Scientist: How does one small binder cover a surface that is oily in some places and charged in others? That is the problem here. The target is an EthD domain-containing protein from Leotiomycetes, a class of fungi, and the binder is a nanobody. Oily side chains want to be buried against other oily ones, while charged ones want a partner or water. Every structure and every outcome we discuss is computed; none of it has been measured at the bench.

Target: MSFKVTVMYPNKLDTVFNMEHYLSNHMPLAEKIWGPLGLLNWELVEVVAGVDGKQSTFSVVNILTWNDGASYSAALKADDAARIFEDLPLVCNHEPIFVAGNVVARG
Starting nanobody: QVQLVESGGGLVQPGGSLRLSCAASGSISSLNLVGWYRQAPGEQRESVASMFRNLPPTYADSVKGRFTISRDNAKNTVALQMNSLKPEDTAVYYCHALRFEGWDVDFYWGQGTQVTVSS

Folding the sequences together gives this model.
Amino acid sequence: MSFKVTVMYPNKLDTVFNMEHYLSNHMPLAEKIWGPLGLLNWELVEVVAGVDGKQSTFSVVNILTWNDGASYSAALKADDAARIFEDLPLVCNHEPIFVAGNVVARG
Amino acid sequence: QVQLVESGGGLVQPGGSLRLSCAASGSISSLNLVGWYRQAPGEQRESVASMFRNLPPTYADSVKGRFTISRDNAKNTVALQMNSLKPEDTAVYYCHALRFEGWDVDFYWGQGTQVTVSS
Repeated sequence: MSFKVTVMYPNKLDTVFNMEHYLSNHMPLAEKIWGPLGLLNWELVEVVAGVDGKQSTFSVVNILTWNDGASYSAALKADDAARIFEDLPLVCNHEPIFVAGNVVARG
Repeated sequence: QVQLVESGGGLVQPGGSLRLSCAASGSISSLNLVGWYRQAPGEQRESVASMFRNLPPTYADSVKGRFTISRDNAKNTVALQMNSLKPEDTAVYYCHALRFEGWDVDFYWGQGTQVTVSS
């Protein structure tokens, strides 16, 4: 079973998320560097509402699928990962939250 | 928990120099990325200089040859030496760091220090 890392960007009144930069620059960079290191795919969700009908805490959510947790942990520390993390503040004016875990079931 | 506090900003004439310092409350040796970002009014935030783990520093093209980032693990500080300052270097400069712990990515920012280059 694969390993999931969910990257969630805050939805605050002053949040600015640069979707064009994310899709055209940040994610291609991440694929280039992390693809060989175990990043299998990613799914970007532009959040439209919370499940309770209220405004969502997060505006954009990226669901990354990794080969395993060890690959993810090593990829964070790879020399070339510097370029990804140096670029991250250009994506959003608020830092994302990373949640990581094992896939224990599928439906 | 790491707190970052910048110092050394101020007003300087074109061609002058400033040295920014960033003091960390936790061990700086545990930080995987340390660096400086800047933001001028109405502009996007940009990376100025950074050090990732044991790699040589990286610099924005606009500051290469003029700025030098350094790290003093014993003093628990990161510095930015800024020489040959230009009016376009005017911005708030932020110390920034990342720490990886297990699966977690922790982000740290300083409060910022103003650098103004004006005659």

Numbering simply runs along each chain as shown, not by an antibody scheme. On the target, F3, L76, F85, L88 and F98 supply oily surface, and K77, D79, R83, E86 and E95 supply charge. Each step tries a mutation on the current lead, which for now is the starting design. The first is N32K, in CDR1. What does swapping a neutral polar side chain for a positive one do?

Colleague: Predicted affinity is far lower, so the starting design stays the current lead. The contacts don't explain it: neither N32 nor K32 has a steady contact with the target in the model. Position 32 matters to the prediction, but not through anything visible at the interface.

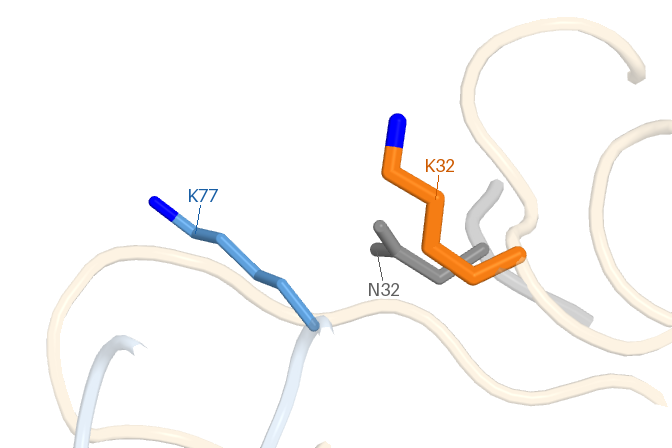
Close-up of N32K, with the old side chain in gray, the new one in orange and the target's K77 in blue. Dashes in these pictures mark polar contacts in a single prediction; the text goes by what most predictions agree on, which may be fewer bonds.

Scientist: Next is F107D, late in CDR3. It trades a large aromatic ring for a small, negatively charged side chain.

Colleague: The predicted effect is strongly negative, and the mutation is dropped. In the current lead, F107 nestles among the target's L88, E95, P96 and F98, a mostly oily pocket. With D107 the model can't settle on a reliable placement, so there are no new contacts to read. The likely reason is that a short, charged group can't replace the ring's oily bulk.

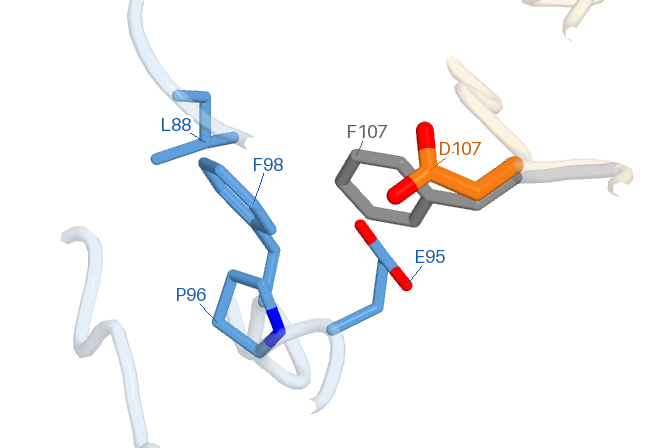
Close-up of F107D, the variant laid onto the earlier design's pose, with the target's L88, E95, P96 and F98.

Scientist: Then F52Y in CDR2. This one keeps the ring and adds a hydroxyl group.

Colleague: The modelled interaction gets much weaker, and the lead doesn't change. F52 lies against the target's K77, D79 and A82. Once it is Y52, the model gives no trustworthy arrangement of the complex. Since the ring itself is kept, the added polar hydroxyl is the natural suspect, though that is an inference.

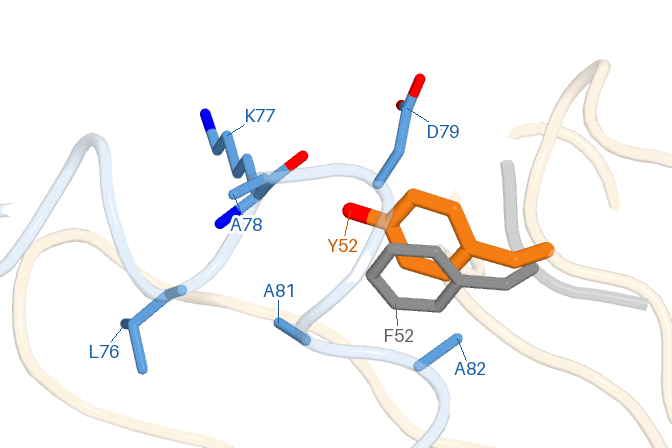
Close-up of F52Y, the variant laid onto the earlier design's pose, with the target's L76, K77, A78, D79, A81 and A82.

Scientist: Back to position 107, this time with F107L. Leucine is oily too, but smaller and without a ring.

Colleague: Predicted affinity is again far lower, so F107 stays. Its neighbors on the target are the same L88, E95, P96 and F98, and L107 leaves the model without a dependable pose. Oiliness alone seems not to be enough here. The size or aromatic character of phenylalanine probably counts as well.

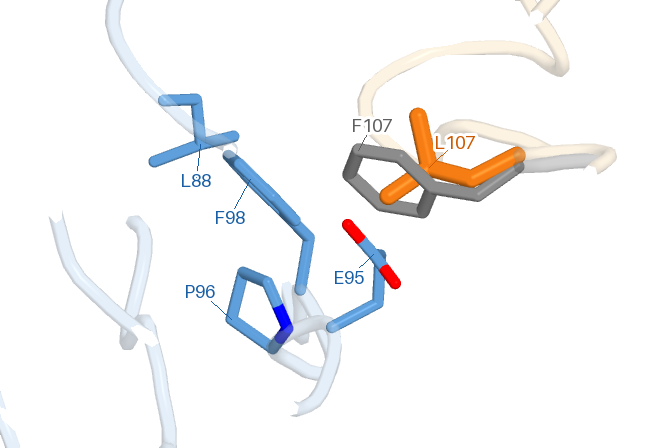
Close-up of F107L, the variant laid onto the earlier design's pose, with the target's L88, E95, P96 and F98.

Scientist: L55A is the next step. It sits in CDR2 and cuts a leucine back to a single methyl group.

Colleague: Predicted affinity is about the same, which isn't enough to replace the current lead. L55 rests against the target's D79, and A55 has no steady contact at all. An oily side chain beside an acid probably contributes little, so little is lost. Some contacts elsewhere go too: Y37's hydrogen bond to the backbone of E86, W103's contact with S73 and W109's with P89. The prediction holds level without them.

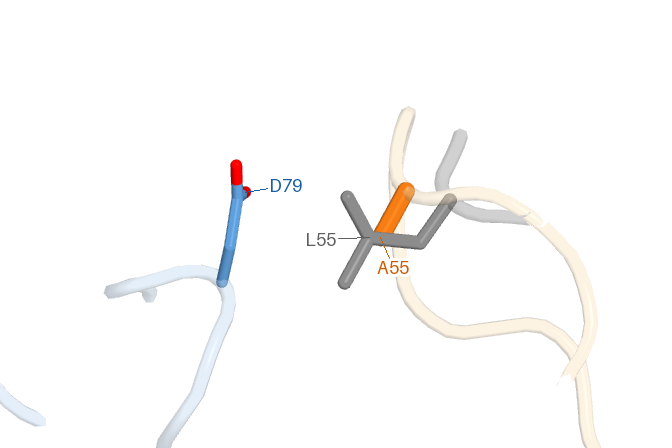
Close-up of L55A, with the target's D79.

Scientist: Now S50K, also in CDR2. A small polar side chain becomes a long, positively charged one.

Colleague: The predicted effect is negative, and S50 is kept. In the current lead, S50 forms a hydrogen bond with the target's E86 and touches it as well. K50 still touches E86, but the hydrogen bond is gone, and no salt bridge appears in its place despite the opposite charges. That lost bond is the likeliest reason. The same contacts vanish elsewhere as with L55A, which costs nothing in the prediction, so they are a poor explanation.

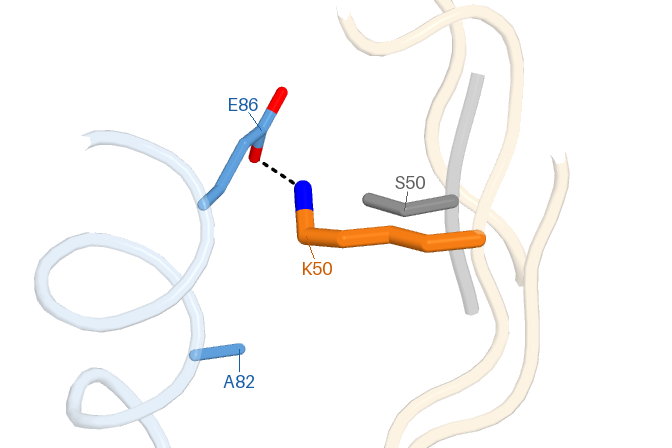
Close-up of S50K, with the target's A82 and E86.

Scientist: F100I moves us into CDR3. It replaces an aromatic ring with a branched, oily side chain.

Colleague: There is no real change in predicted affinity, so the lead stays as it is. F100 sits against the target's L76 and F85. I100 keeps both and also reaches K77. One oily side chain stands in for another, which probably explains the tie. Unlike position 107, this one doesn't seem to need a ring.

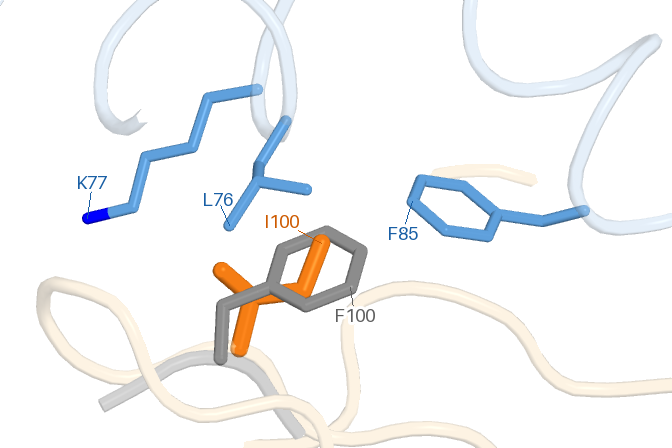
Close-up of F100I, with the target's L76, K77 and F85.

Scientist: What about L98R, at the start of CDR3? That puts a positive charge where there was an oily side chain.

Colleague: The modelled interaction gets much weaker, and L98 remains. Its partner is the target's F85. With R98, no reliable pose emerges. Arginine's charge is probably a poor substitute for leucine against an oily aromatic ring.

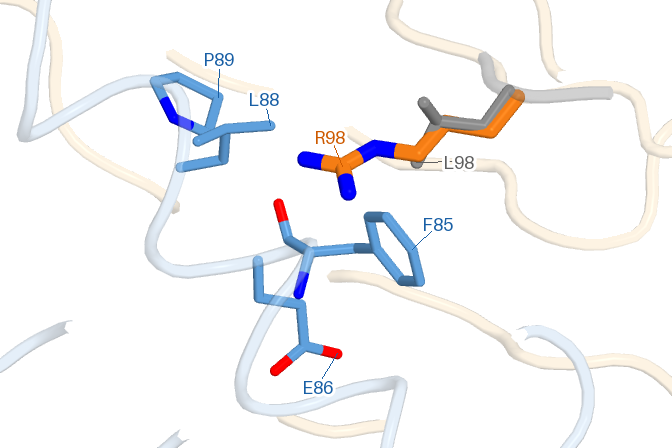
Close-up of L98R, the variant laid onto the earlier design's pose, with the target's F85, E86, L88 and P89.

Scientist: Position 50 comes up again, with S50W. It's a big step up in size, with no charge this time.

Colleague: Predicted affinity is lower here too, and serine stays. W50 still lies against the target's E86 but loses the hydrogen bond that S50 makes to it. The binder's S47 picks up a hydrogen bond to E86, which evidently doesn't make up the difference, and W103 no longer touches S73. Lysine and tryptophan are very different, yet both lose serine's bond to E86 and both are predicted to be worse. That fits the idea that a small polar group belongs here.

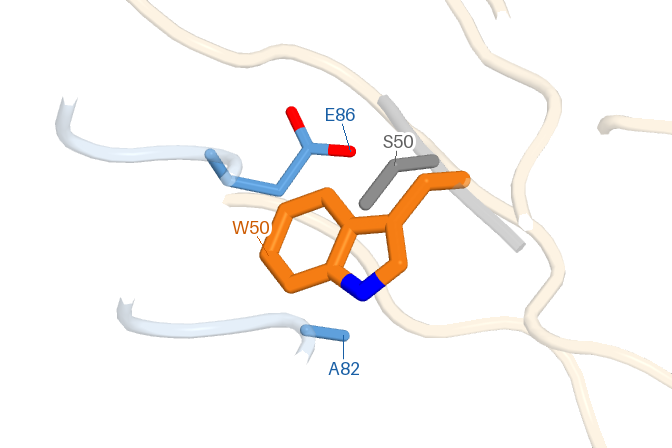
Close-up of S50W, with the target's A82 and E86.

Scientist: Next, F100Y. As at position 52, the ring stays and a hydroxyl is added.

Colleague: The predicted effect is negative, so this one isn't carried forward either. On paper, Y100 looks richer than F100: it keeps L76 and F85, adds K77, and its side chain forms a hydrogen bond to the backbone of the target's L76. The only listed loss is W103's contact with S73, which also disappears in L55A at no predicted cost. So the contacts don't account for the drop. One possibility is that the polar hydroxyl pays a price for being buried among oily neighbors.

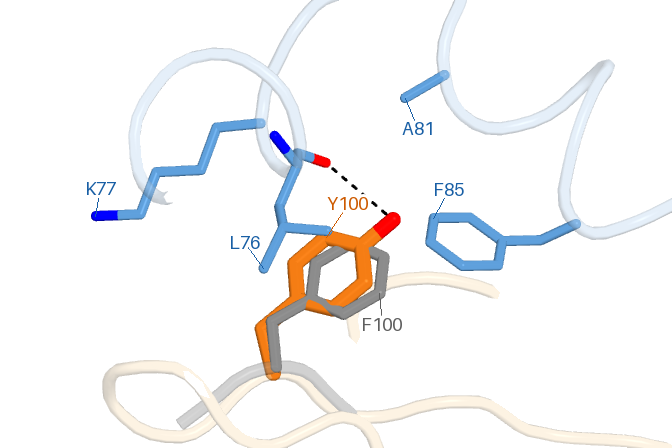
Close-up of F100Y, with the target's L76, K77, A81 and F85.

Scientist: N32L returns to CDR1. Now the polar asparagine becomes oily rather than charged.

Colleague: Predicted affinity falls a long way, and N32 stays. The model finds no dependable pose for the variant. Since N32 has no steady contact with the target, the interface again offers no explanation. A charged and an oily replacement both fail badly in the prediction, so charge alone can't be the reason.

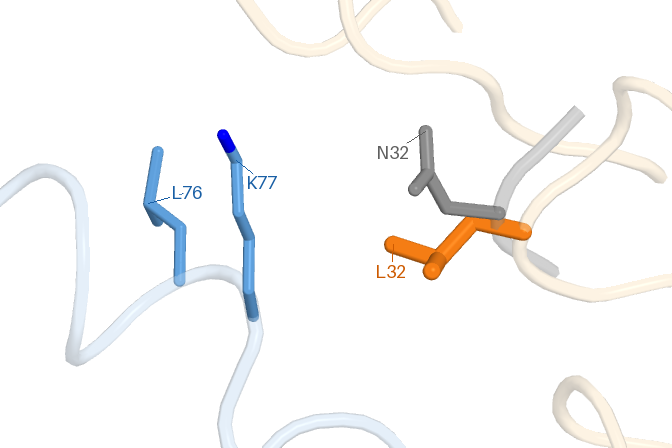
Close-up of N32L, with the target's L76 and K77.

Scientist: F107R is the next step. Could a positive charge make use of the target's E95?

Colleague: Not according to the model: the interaction becomes much weaker, and F107 is retained. E95 is nearby, but so are L88, P96 and F98, and R107 yields no believable pose from which to read a salt bridge. Aspartate, leucine and arginine have now all failed here. What they share is the loss of the aromatic ring, so that remains the simplest inference.

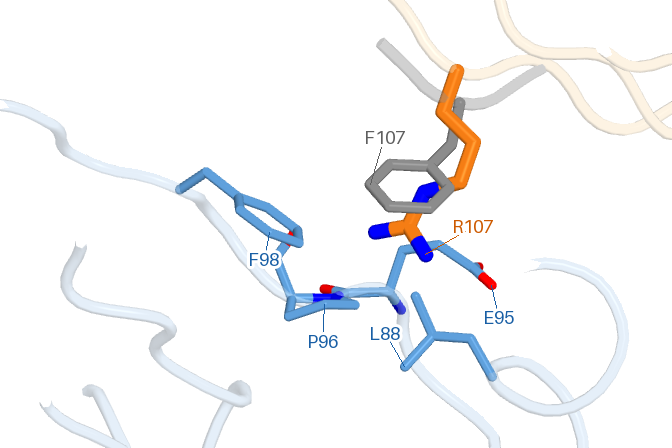
Close-up of F107R, the variant laid onto the earlier design's pose, with the target's L88, E95, P96 and F98.

Scientist: W103T, in the middle of CDR3, swaps the largest side chain for a small polar one.

Colleague: The predicted effect is strongly negative, so the tryptophan stays. W103 covers a lot of ground, touching the target's F3, G69, Y72, S73 and A100, while its own backbone hydrogen-bonds to Y72. With T103 the model no longer commits to a pose. Threonine is probably too small to fill the space the tryptophan occupies.

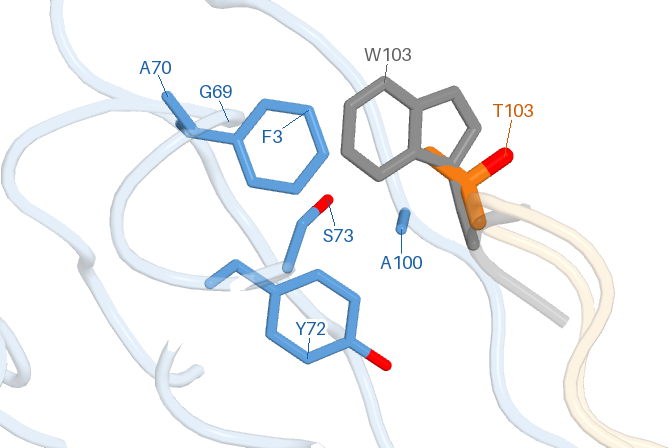
Close-up of W103T, with the target's F3, G69, A70, Y72, S73 and A100.

Scientist: V34I is a gentler mutation in CDR1, from one oily, branched side chain to a slightly larger one.

Colleague: Predicted affinity barely moves, and the current lead is still the starting design. Neither V34 nor I34 has a steady contact with the target. The two side chains are also close in character, so a flat result is unsurprising.

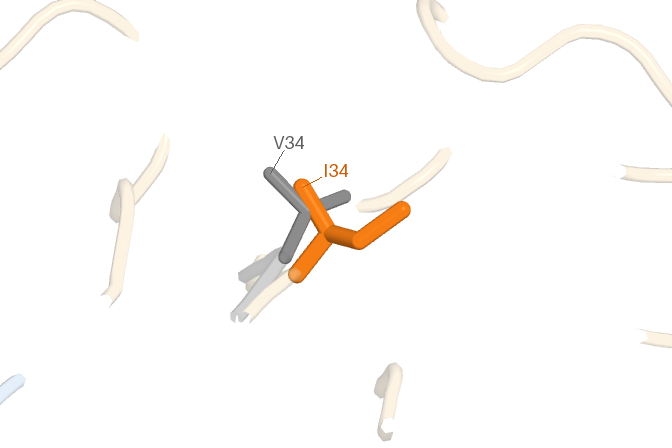
Close-up of V34I, with no target residue near enough to be drawn.

Scientist: The same exchange can be made in CDR3, as V105I. What does the slightly larger side chain do there?

Colleague: Predicted affinity is higher, and V105I is carried forward into a new current lead. V105 lies against the target's L76 and F98. I105 keeps F98 and takes up F85, while its contact with L76 drops out. The binder's F52 also gains a contact with F85. A likely reason is that isoleucine's extra oily bulk suits these aromatic neighbors.

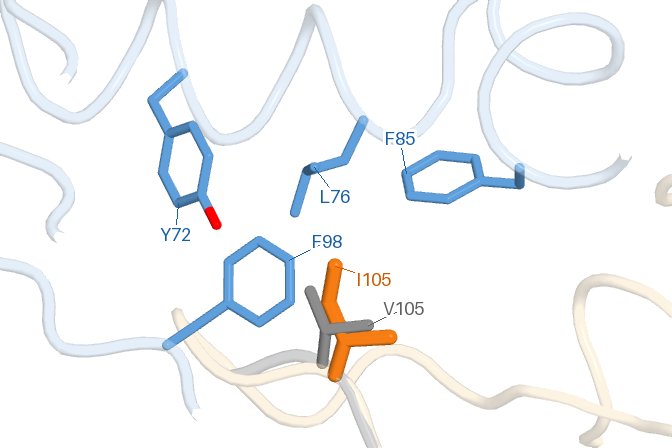
Close-up of V105I, with the target's Y72, L76, F85 and F98.

Scientist: With I105 in place, F107L is tried once more. Does the new background change the answer?

Colleague: No, the predicted loss is as large as before, and F107 stays in the V105I lead. F107 has the same neighbors on the target, L88, E95, P96 and F98, and the leucine variant again gives no pose worth trusting. The extra bulk at 105 doesn't make up for the missing ring at 107.

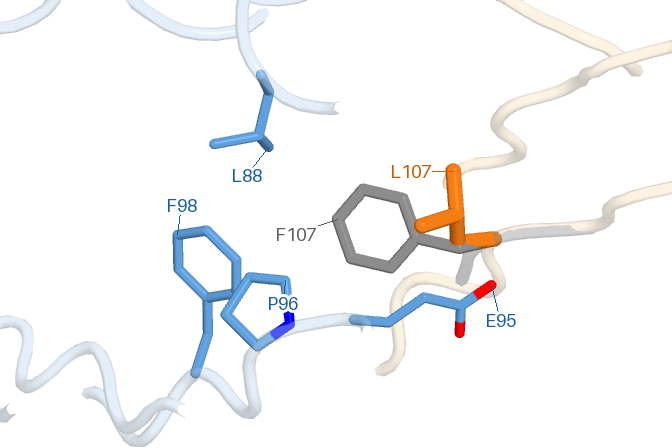
Close-up of F107L, the variant laid onto the earlier design's pose, with the target's L88, E95, P96 and F98.

Scientist: T58R, in CDR2, puts a long positive side chain in place of a small polar one. The target has both R83 and E86 in that region.

Colleague: The modelled interaction gets stronger, and T58R joins V105I in the current lead. T58 hydrogen-bonds to both R83 and E86. R58 exchanges that for a salt bridge with E86, while sitting close to R83, which has the same charge. The opposite charge on E86 probably outweighs the repulsion. The surroundings shift as well. Q44 now touches L90 and hydrogen-bonds to its backbone, and S47 touches E86. In return, L33 lets go of F85, and Y37 loses its contact with L90 and its hydrogen bond to the backbone of E86.

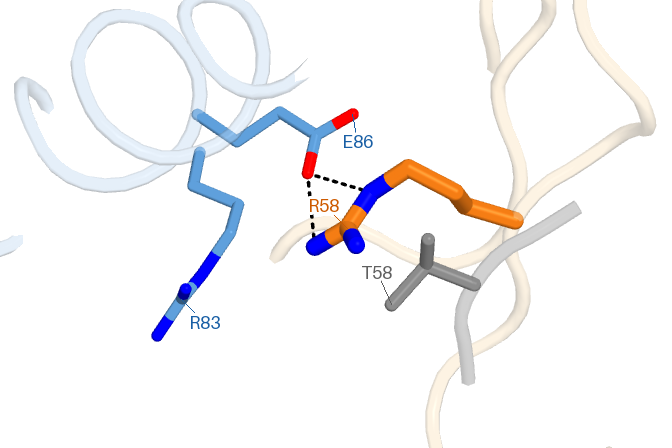
Close-up of T58R, with the target's R83 and E86.

Scientist: D104G, in CDR3, removes a negative charge and the whole side chain with it.

Colleague: Predicted affinity is essentially level, so D104 stays in the lead. Neither D104 nor G104 has a steady contact with the target, so there is no interaction at stake that the model can show.

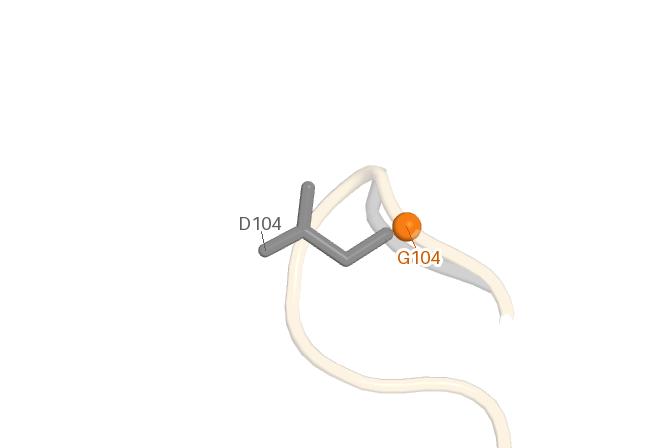
Close-up of D104G, with no target residue near enough to be drawn.

Scientist: And F52L, back in CDR2? It is still oily, but the ring is gone.

Colleague: Predicted affinity is lower, and F52 is kept. F52 touches the target's K77, D79 and A82, while L52 holds on to D79 alone. L33 gains a contact with A82, which isn't enough to compensate. Leucine's smaller, ringless side chain probably covers this patch less well.

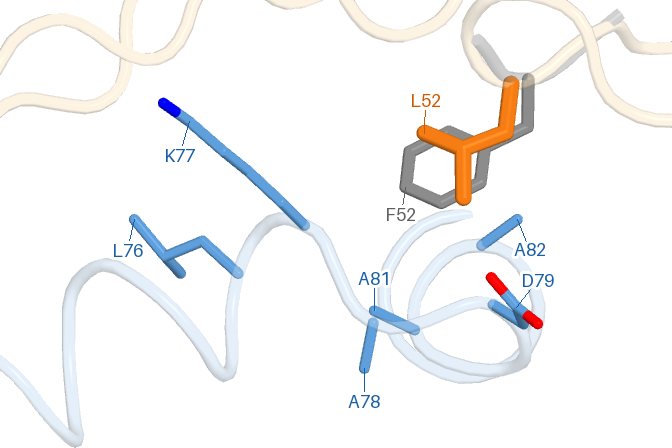
Close-up of F52L, with the target's L76, K77, A78, D79, A81 and A82.

Scientist: So which design comes out on top, and how does it compare with the start?

Colleague: The best is the starting design with T58R/V105I, and its predicted affinity is far higher than the start's. The model is confident in this interface, which remains a prediction all the same.

Final nanobody: QVQLVESGGGLVQPGGSLRLSCAASGSISSLNLVGWYRQAPGEQRESVASMFRNLPPRYADSVKGRFTISRDNAKNTVALQMNSLKPEDTAVYYCHALRFEGWDIDFYWGQGTQVTVSS

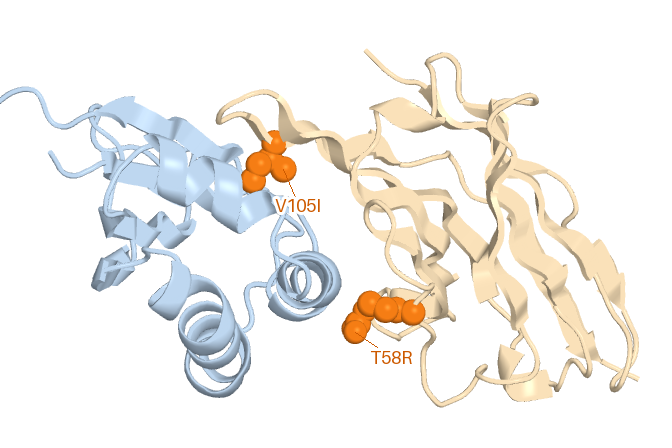
The whole final complex, with the target in pale blue, the binder in pale orange and the side chains that differ from the start as orange spheres.

Scientist: What does this target want from a binder, then?

Colleague: The predictions favor an oily, largely aromatic core with a few well-placed polar contacts at its edge. F107 is the clearest case. It sits by L88, E95 and F98, and acidic, basic and smaller oily replacements are all predicted to fail badly. W103 also looks essential, spreading over F3, G69, Y72 and A100, though only threonine has been tried there. At 52, phenylalanine is favored over both tyrosine and leucine, which suggests a ring without a hydroxyl.

Around L76 and F85, the need is for oily side chains. Position 100 accepts phenylalanine or isoleucine but does worse with tyrosine. Position 98 favors leucine over arginine, and 105 favors isoleucine over valine.

Scientist: And the charged part of the surface?

Colleague: E86 is the one to satisfy. The predictions favor a small serine at 50, which hydrogen-bonds to it, and an arginine at 58, which forms a salt bridge even with R83 close by. That arginine has only been tested with I105 already present.

Some positions look forgiving: L55A, V34I and D104G each leave predicted affinity about level. N32 is the opposite, and a puzzle. Both replacements are predicted to be far worse without any contact to explain why, so it is safest left alone.

What to avoid, as far as the predictions go, is charge at 98 or 107, a hydroxyl added to the rings at 52 or 100, and anything at 50 that gives up serine's hydrogen bond to E86.